User: The target is a bacterial spermidine synthase: MKAQIYNWHGWCGETEPDRLRAYYLEALAACGFKVLRIAEHYFTPQGYTALFLLAESHFAIHTFPEHSRTYLELSSCVPLPFARFTADFTADTTPNP

The starting nanobody is: QVQLVESGGALVQPGGSLRLSCAASGFTSNYLLARWYRQAPGKEREWVAGMLRLSGYTSYEDSVKGRFTISRDDARNTVYLQMNSLKPEDTAVYYCNVYDWTDYWGQGTQVTVSS

Predicted starting complex, target first:
């Protein structure tokens, strides 16, 4: 039996770790995900990575301050919260429309 | 500049209803979240409700679920909080918040639930 996994990635212009973490905690919860843990790391001289462990899912943030861009990734086994998240971000994932 | 002005706070009896409004000027169409917070006397400000701008999905603090509804009217640049089945413990100053990587706050509107 093949596991059903849904994958999404996107970019945004915000690079401040505290802002990114706070927003995506609230956004994932609103879409129906349960955030279990966050592992994060600050790089020298710059850059930030966070991995959000979700129930049956994970979400990643990777900042590239030198390029004013942040990479975002969601991988999930649960289709309804995944569809909610991707519909929200597909409409407004670029910082300069 | 973004300015937020709350209105609709009043004295109301338990079981009653109120609708709070948050009118924005300079309101950007790119905001990420609209929220309501409240602060009761002697307590810290607490989150009540939030809404994602694009999808409109909402979340609520447990004690208000099923009684409160956050919504918006984009044509009027206004966010609402419909409060039903009000209880004395809902007594607080209610603050509108808009988030677009920076928090914008209103001045608050007083809601008092008392017989």
């Amino acid at each position: 039996m093949k596991a059903q996994i849904y994958n999404w990635h996107g970019w945004c212009g915000e690079t401040e770790p505290d802002r990114l973490r706070a927003y995506y905690l609230e956004a994932l919860a609103a879409c129906g995900f349960k955030v279990l843990r966050i592992a994060e790391h600050y790089f020298t001289p710059q850059g930030y990575t966070a991995l959000f462990l979700l129930a049956e899912s994970h979400f990643a943030i990777h900042t590239f301050p030198e390029h004013s861009r942040t990479y975002l990734e969601l991988s999930s086994c649960v289709p309804l919260p995944f569809a909610r998240f991707t519909a929200d971000f597909t409409a407004d994932t670029t910082p300069n429309p | 500049q973004v300015q937020l002005v709350e209105s609709g706070g009043a004295l109301v009896q338990p079981g009653g209803s109120l609708r709070l409004s948050c009118a924005a000027s300079g309101f950007t169409s790119n905001y990420l979240l609209a929220r309501w917070y409240r602060q009761a006397p002697g307590k810290e400000r607490e989150w009540v409700a939030g809404m994602l701008r694009l999808s409109g999905y909402t979340s609520y603090e447990d004690s208000v679920k099923g009684r409160f509804t956050i919504s918006r009217d984009d044509a009027r640049n206004t966010v609402y909080l419909q409060m039903n089945s009000l209880k004395p413990e809902d007594t607080a100053v209610y603050y509108c918040n808009v988030y677009d990587w920076t928090d914008y706050w209103g001045q608050g509107t007083q809601v008092t639930v008392s017989s």

Where do they meet?

Expert: At a mostly helical site spanning target E14 to G32 and R84 to D92. Binder CDR1 and CDR3 gather around target Y23 and E26, while CDR2 reaches target A30, R84, D88 and D92. Numbering is sequential along each chain, not an antibody scheme. All structures and changes in binding here are computed, not measured.

User: Does Y99→W improve complementarity with the target?

Expert: No, predicted binding worsens greatly. In CDR3, Y99 rests against target Y23 and hydrogen-bonds to the backbone of target R19. Tryptophan is bulkier and lacks the hydroxyl, which may matter here, but the variant cannot be placed reliably.

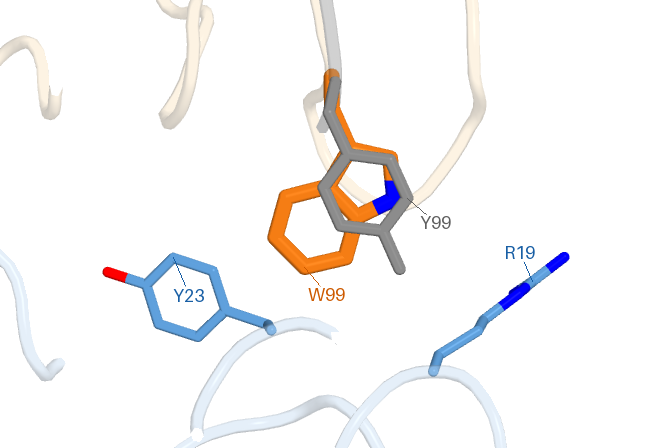
Y99→W overlaid on the parent pose near target R19 and Y23, with the old side chain gray, the new one orange and target residues blue. Each close-up shows one of several predicted models, with close polar atoms joined by dashes; the description keeps to bonds found in a majority of the models.

User: If L54→E/Y57→W were built, would it beat the parent sequence?

Expert: Probably not; it is predicted to fall far short. In CDR2, L54 touches target A91 and D92, and Y57 touches target R84. No dependable complex emerges. Glutamate may be repelled by the nearby target aspartates, though neither edit is isolated.

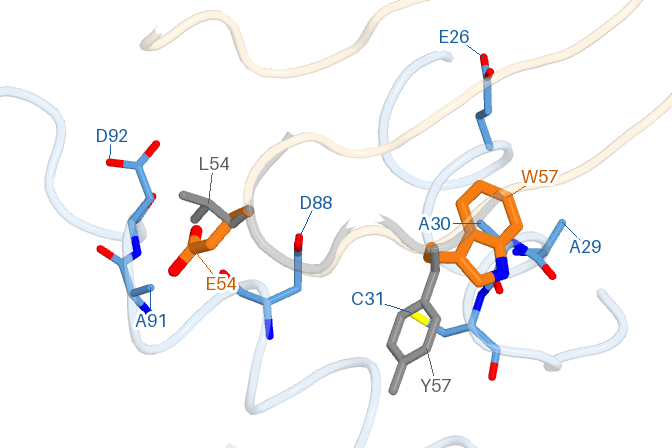
L54→E/Y57→W overlaid on the parent pose, with target residues including A30, D88, A91 and D92.

User: Is Y57→D predicted to bind more strongly?

Expert: No, it appears far weaker, and its placement is uncertain. Aspartate could in principle pair with target R84, so the loss suggests that tyrosine's broad ring suits this spot better than a short acid.

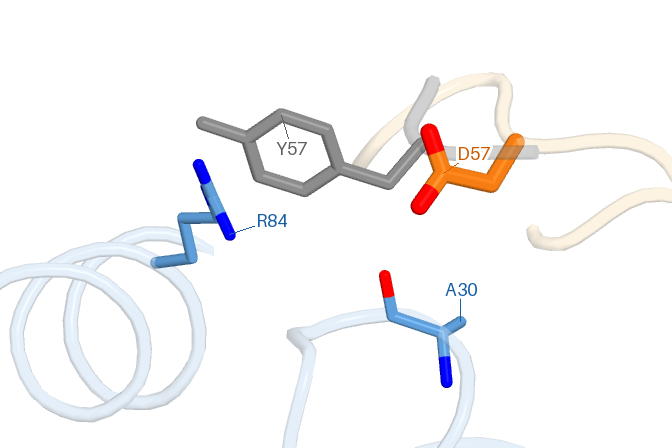
Y57→D with target A30 and R84.

User: Does D100→S improve the fit?

Expert: Yes, predicted binding improves, making this the parent sequence. Neither residue at this CDR3 position holds a steady target contact, but the binder shifts. Its L32 gains target F89, L33 trades target Y23 and E26 for A30, and L52 trades target A27 for C31. The benefit seems indirect, perhaps from removing a negative charge near an acidic surface.

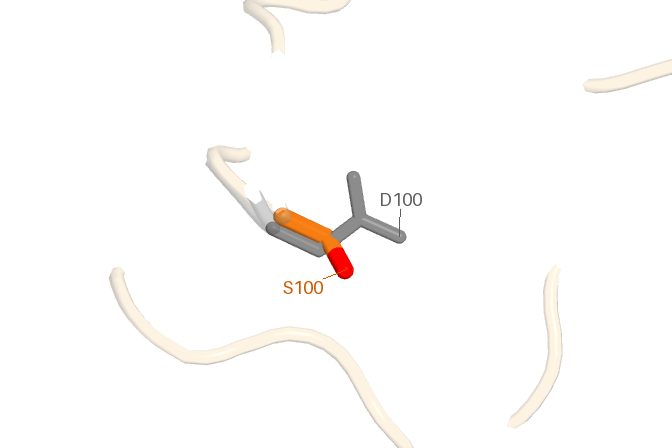
D100→S, with the old binder overlaid on the new pose.

User: Would L33→I, once built, outdo that parent sequence?

Expert: Probably not; its expected binding is far weaker. L33 in CDR1 lies against target A30, whereas the isoleucine variant finds no reliable placement. Branching next to the backbone may fit poorly here.

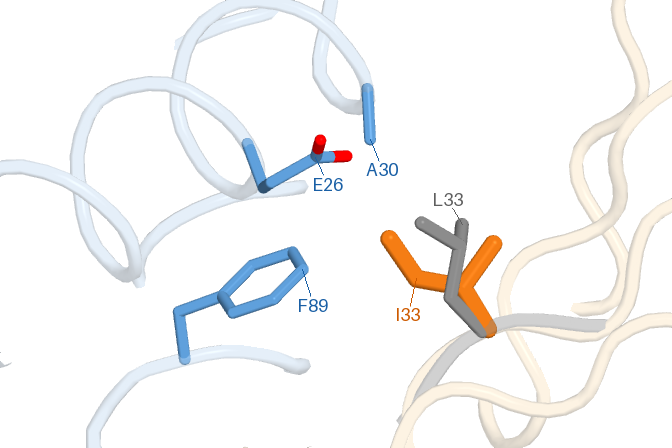
L33→I overlaid on the parent pose near target E26, A30 and F89.

User: With S100 present, is Y99→W predicted to bind more strongly?

Expert: No, it again appears much weaker. Binder Y99 now sits against target Y23 and E26. The larger ring may be hard to accommodate in this parent sequence, but there is no trustworthy structure to show why.

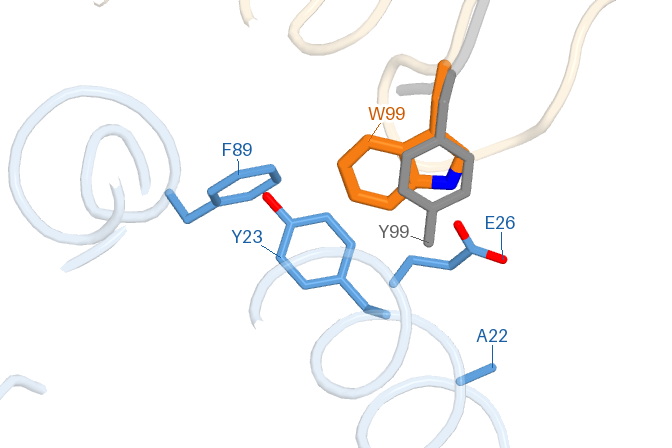
Y99→W overlaid on the parent pose near target A22, Y23, E26 and F89.

User: Does L52→K/L54→K improve complementarity?

Expert: No, computed binding drops sharply, leaving no convincing complex. Binder L52 nestles among target A30, C31, R84, D88 and F89, while L54 meets target A87 and D88. Despite that aspartate, the patch is largely nonpolar, so burying lysines is probably costly.

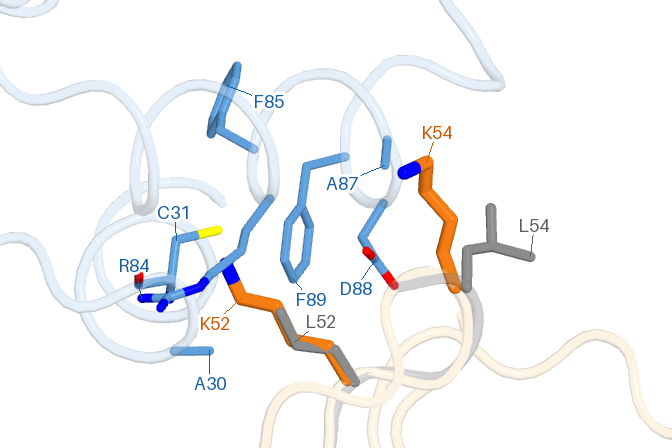
L52→K/L54→K overlaid on the parent pose, with target residues including A30, C31, A87, D88 and F89.

User: Assuming L32→R were built, would it beat the parent sequence?

Expert: Most likely, yes, by a large predicted margin, and the edit is kept. In CDR1, leucine touches target Y23 and F89. Arginine retains the F89 contact, forms a salt bridge with target D92 and hydrogen-bonds to the backbone of target D88. Binder W101 also gains a hydrogen bond to D92. A long stem with a charged tip plausibly suits this aromatic and acidic corner.

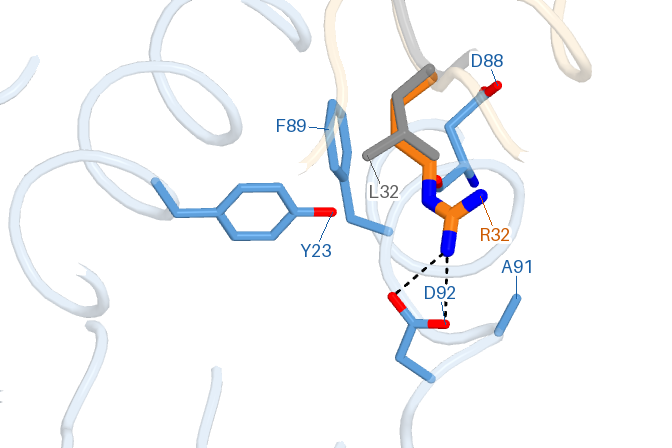
L32→R with target Y23, D88, F89, A91 and D92.

User: Is L54→H/W101→F predicted to bind more tightly?

Expert: No, it appears far weaker. H54 keeps the backbone hydrogen bond to target D88 but loses target A87. In CDR3, F101 still touches target E14, R19 and Y23, yet loses L20 and the hydrogen bond to D92, having no ring NH to donate. Either edit could be responsible.

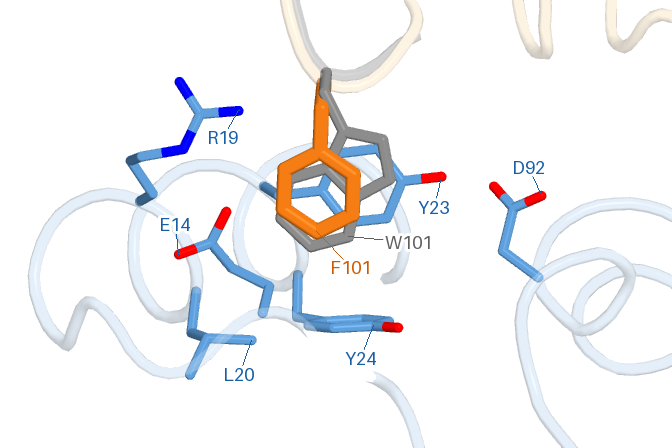
W101→F with target E14, R19, L20, Y23, Y24 and D92.

User: Does S55→Q/W101→Y make a better interface?

Expert: No, modelled binding is much worse, and the new contacts are uncertain. In CDR2, S55 touches target R84 and hydrogen-bonds to target D88 through both backbone and side chain. Glutamine may be too long for that arrangement, and tyrosine may not cover the surface that binder W101 does.

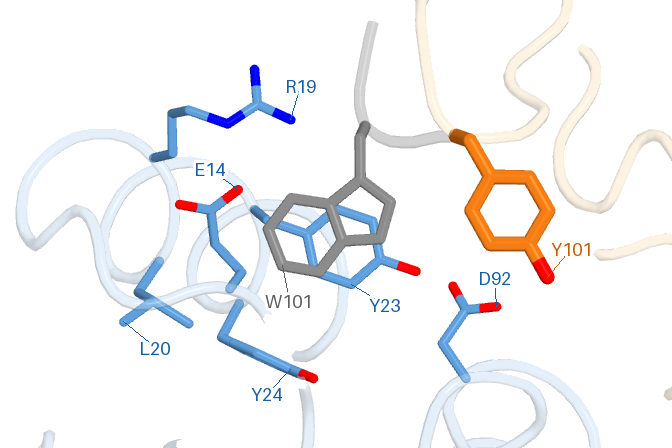
W101→Y overlaid on the parent pose near target E14, R19, L20, Y23, Y24 and D92.

User: If built, would L54→I/Y99→W outperform the parent sequence?

Expert: Most likely, yes; predicted binding improves, and both edits carry forward. I54 preserves leucine's contacts with target A87 and D88. W99 keeps target Y23 and E26 and adds F89, although binder W101 loses its hydrogen bond to target D92. Since Y99→W alone fares badly in two earlier backgrounds, tryptophan probably depends on its surroundings, perhaps binder R32 or I54. Neither edit can take sole credit.

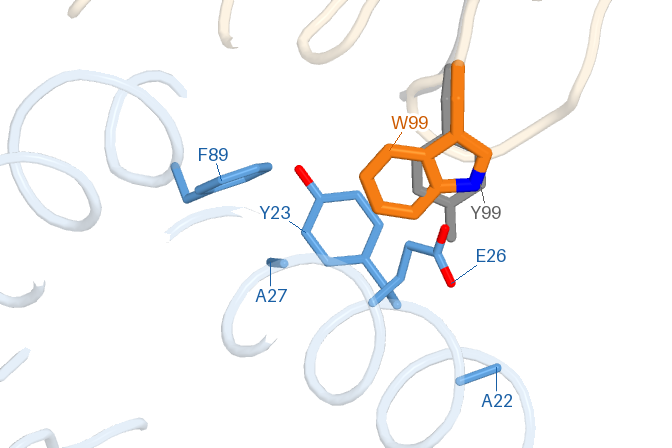
Y99→W with target A22, Y23, E26, A27 and F89.

User: Is stronger binding predicted for L52→F/W99→G?

Expert: No, it looks much weaker, with no settled placement. Phenylalanine may crowd the space between target A30, C31 and F89, while glycine removes the ring lying against target Y23, E26 and F89.

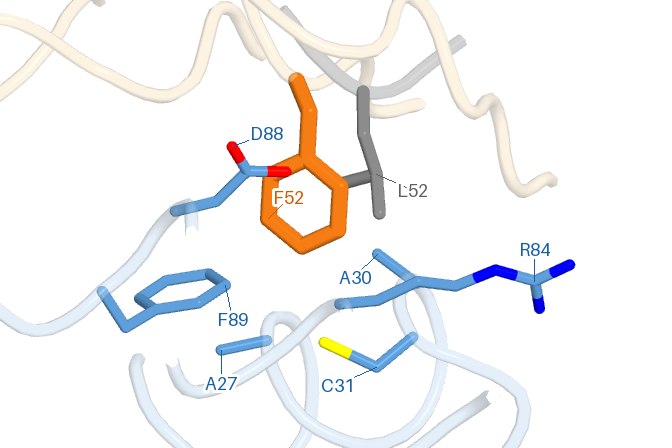
L52→F with target A27, A30, C31, R84, D88 and F89.

User: Does R35→K/S100→L improve complementarity?

Expert: No, predicted binding falls steeply. In CDR1, K35 keeps arginine's salt bridge with target E26, and position 100 goes from grazing target Y23 to grazing target D92. Binder L33 gains target E26, and W101 swaps target R19 for Y24. These modest changes do not explain so large a loss.

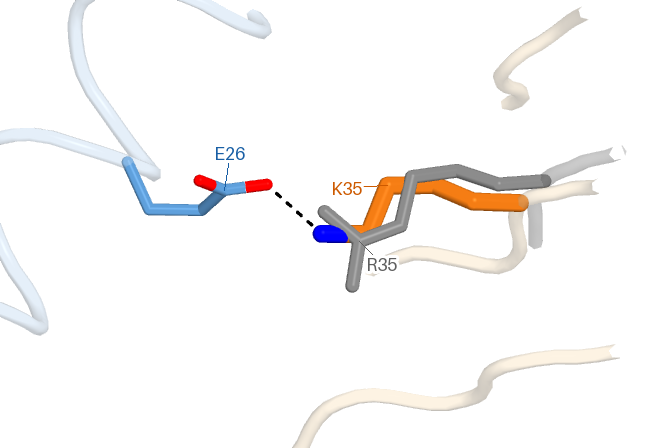
R35→K with target E26.

User: Would the reversion R32→L beat the parent sequence?

Expert: Probably not; it is expected to fall far behind, and cannot be positioned with confidence. Binder R32 lies against target F89 and pairs with target D92. Leucine cannot make that salt bridge, which supports a role for the charge.

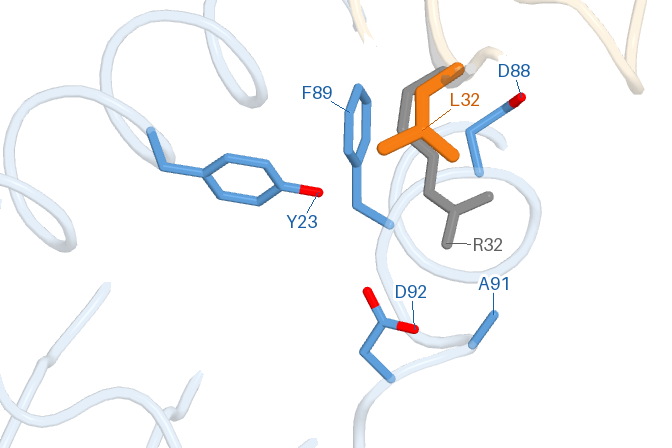
R32→L overlaid on the parent pose near target Y23, D88, F89, A91 and D92.

User: Is L52→I/S55→L predicted to bind more strongly?

Expert: No, it appears far weaker, without a credible bound structure. Leucine at 55 lacks the hydroxyl that bonds to target D88, and isoleucine at 52 presents a different shape to target A30, C31 and F89. Either could unsettle CDR2.

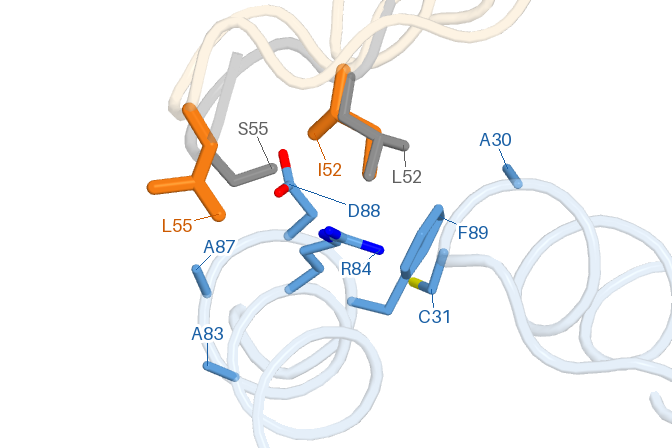
L52→I/S55→L overlaid on the parent pose, with target residues including A30, C31, R84, D88 and F89.

User: Does S100→P improve the fit?

Expert: No, computed binding worsens. Serine only brushes target Y23, and proline makes no lasting contact, but neighbouring binder W101 loses target E14, R19 and Y23. Proline's constrained backbone may reshape CDR3.

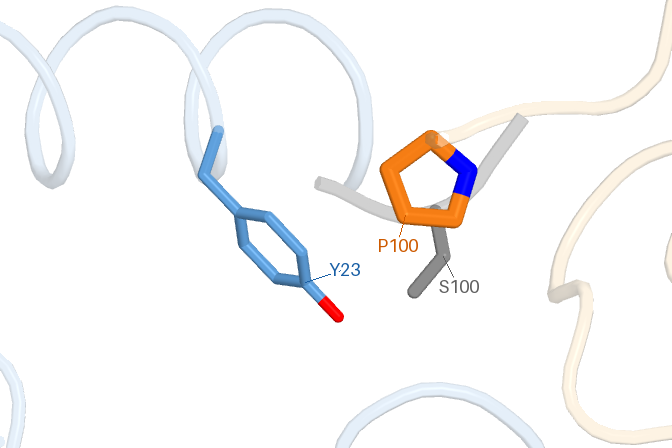
S100→P with target Y23.

User: Assuming L33→M/A34→M were built, would it beat the parent sequence?

Expert: Most likely, yes; predicted binding improves, and both CDR1 edits are kept. M33 touches target A30 as leucine does, and position 34 has no steady target contact before or after. Binder R32 gains a hydrogen bond to target Y23, and W101 gains target Y24 and regains its bond to D92, while binder L52 loses target R84. The pair may help by adjusting how the loops sit.

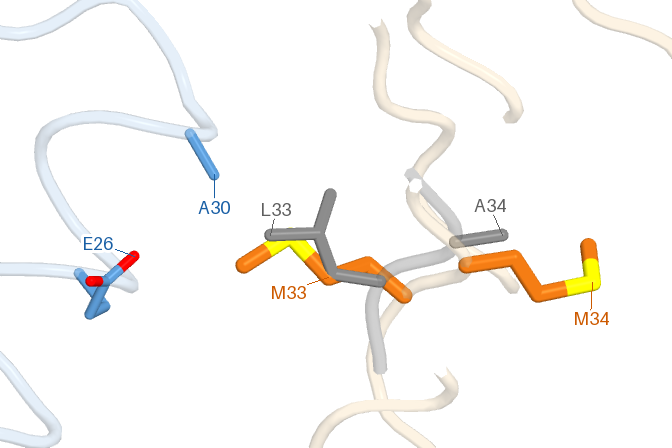
L33→M/A34→M with target E26 and A30.

User: Which design comes out best overall?

Expert: The one carrying L32→R/L33→M/A34→M/L54→I/Y99→W/D100→S. Its interface is modelled with confidence, and it is predicted to bind far better than the start.

Its sequence is: QVQLVESGGALVQPGGSLRLSCAASGFTSNYRMMRWYRQAPGKEREWVAGMLRISGYTSYEDSVKGRFTISRDDARNTVYLQMNSLKPEDTAVYYCNVWSWTDYWGQGTQVTVSS

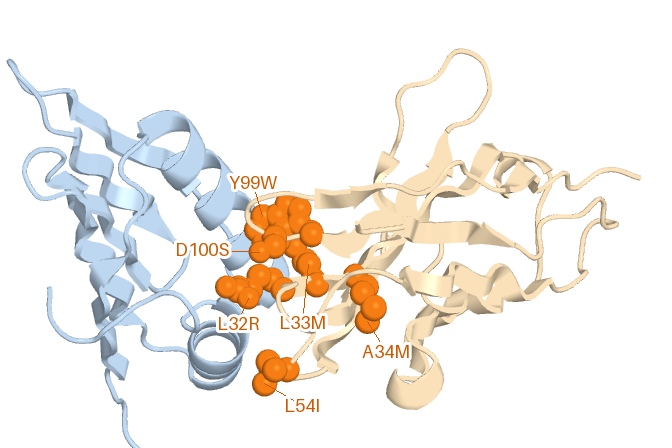
The final complex, with the target pale blue, the binder pale orange and side chains that differ from the start as orange spheres.

User: What does this target want from a binder?

Expert: The predictions favor nonpolar packing flanked by partners for the target's acids. The clearest gain is binder R32, which pairs with target D92 and lies against F89, while binder R35 pairs with target E26.

In CDR2, they favor leucine at 52 against target A30, C31 and F89, an aliphatic residue at 54, serine at 55 and tyrosine at 57 against target R84. The backbone of binder residues 53 to 55 and the S55 hydroxyl hold target D88.

In CDR3, they favor W101 across target E14, R19, L20, Y23 and Y24, with a small, neutral serine at 100. Binder W99 is favored only in designs that also carry R32 and I54, and M33 and M34 are supported only as a pair.

On the binder, the predictions argue against isoleucine at 33, aspartate at 57, proline at 100 and losing R32. Less certainly, because the edits come in pairs, they also discourage charges at 52 or 54, bulk at 55 and smaller rings at 101.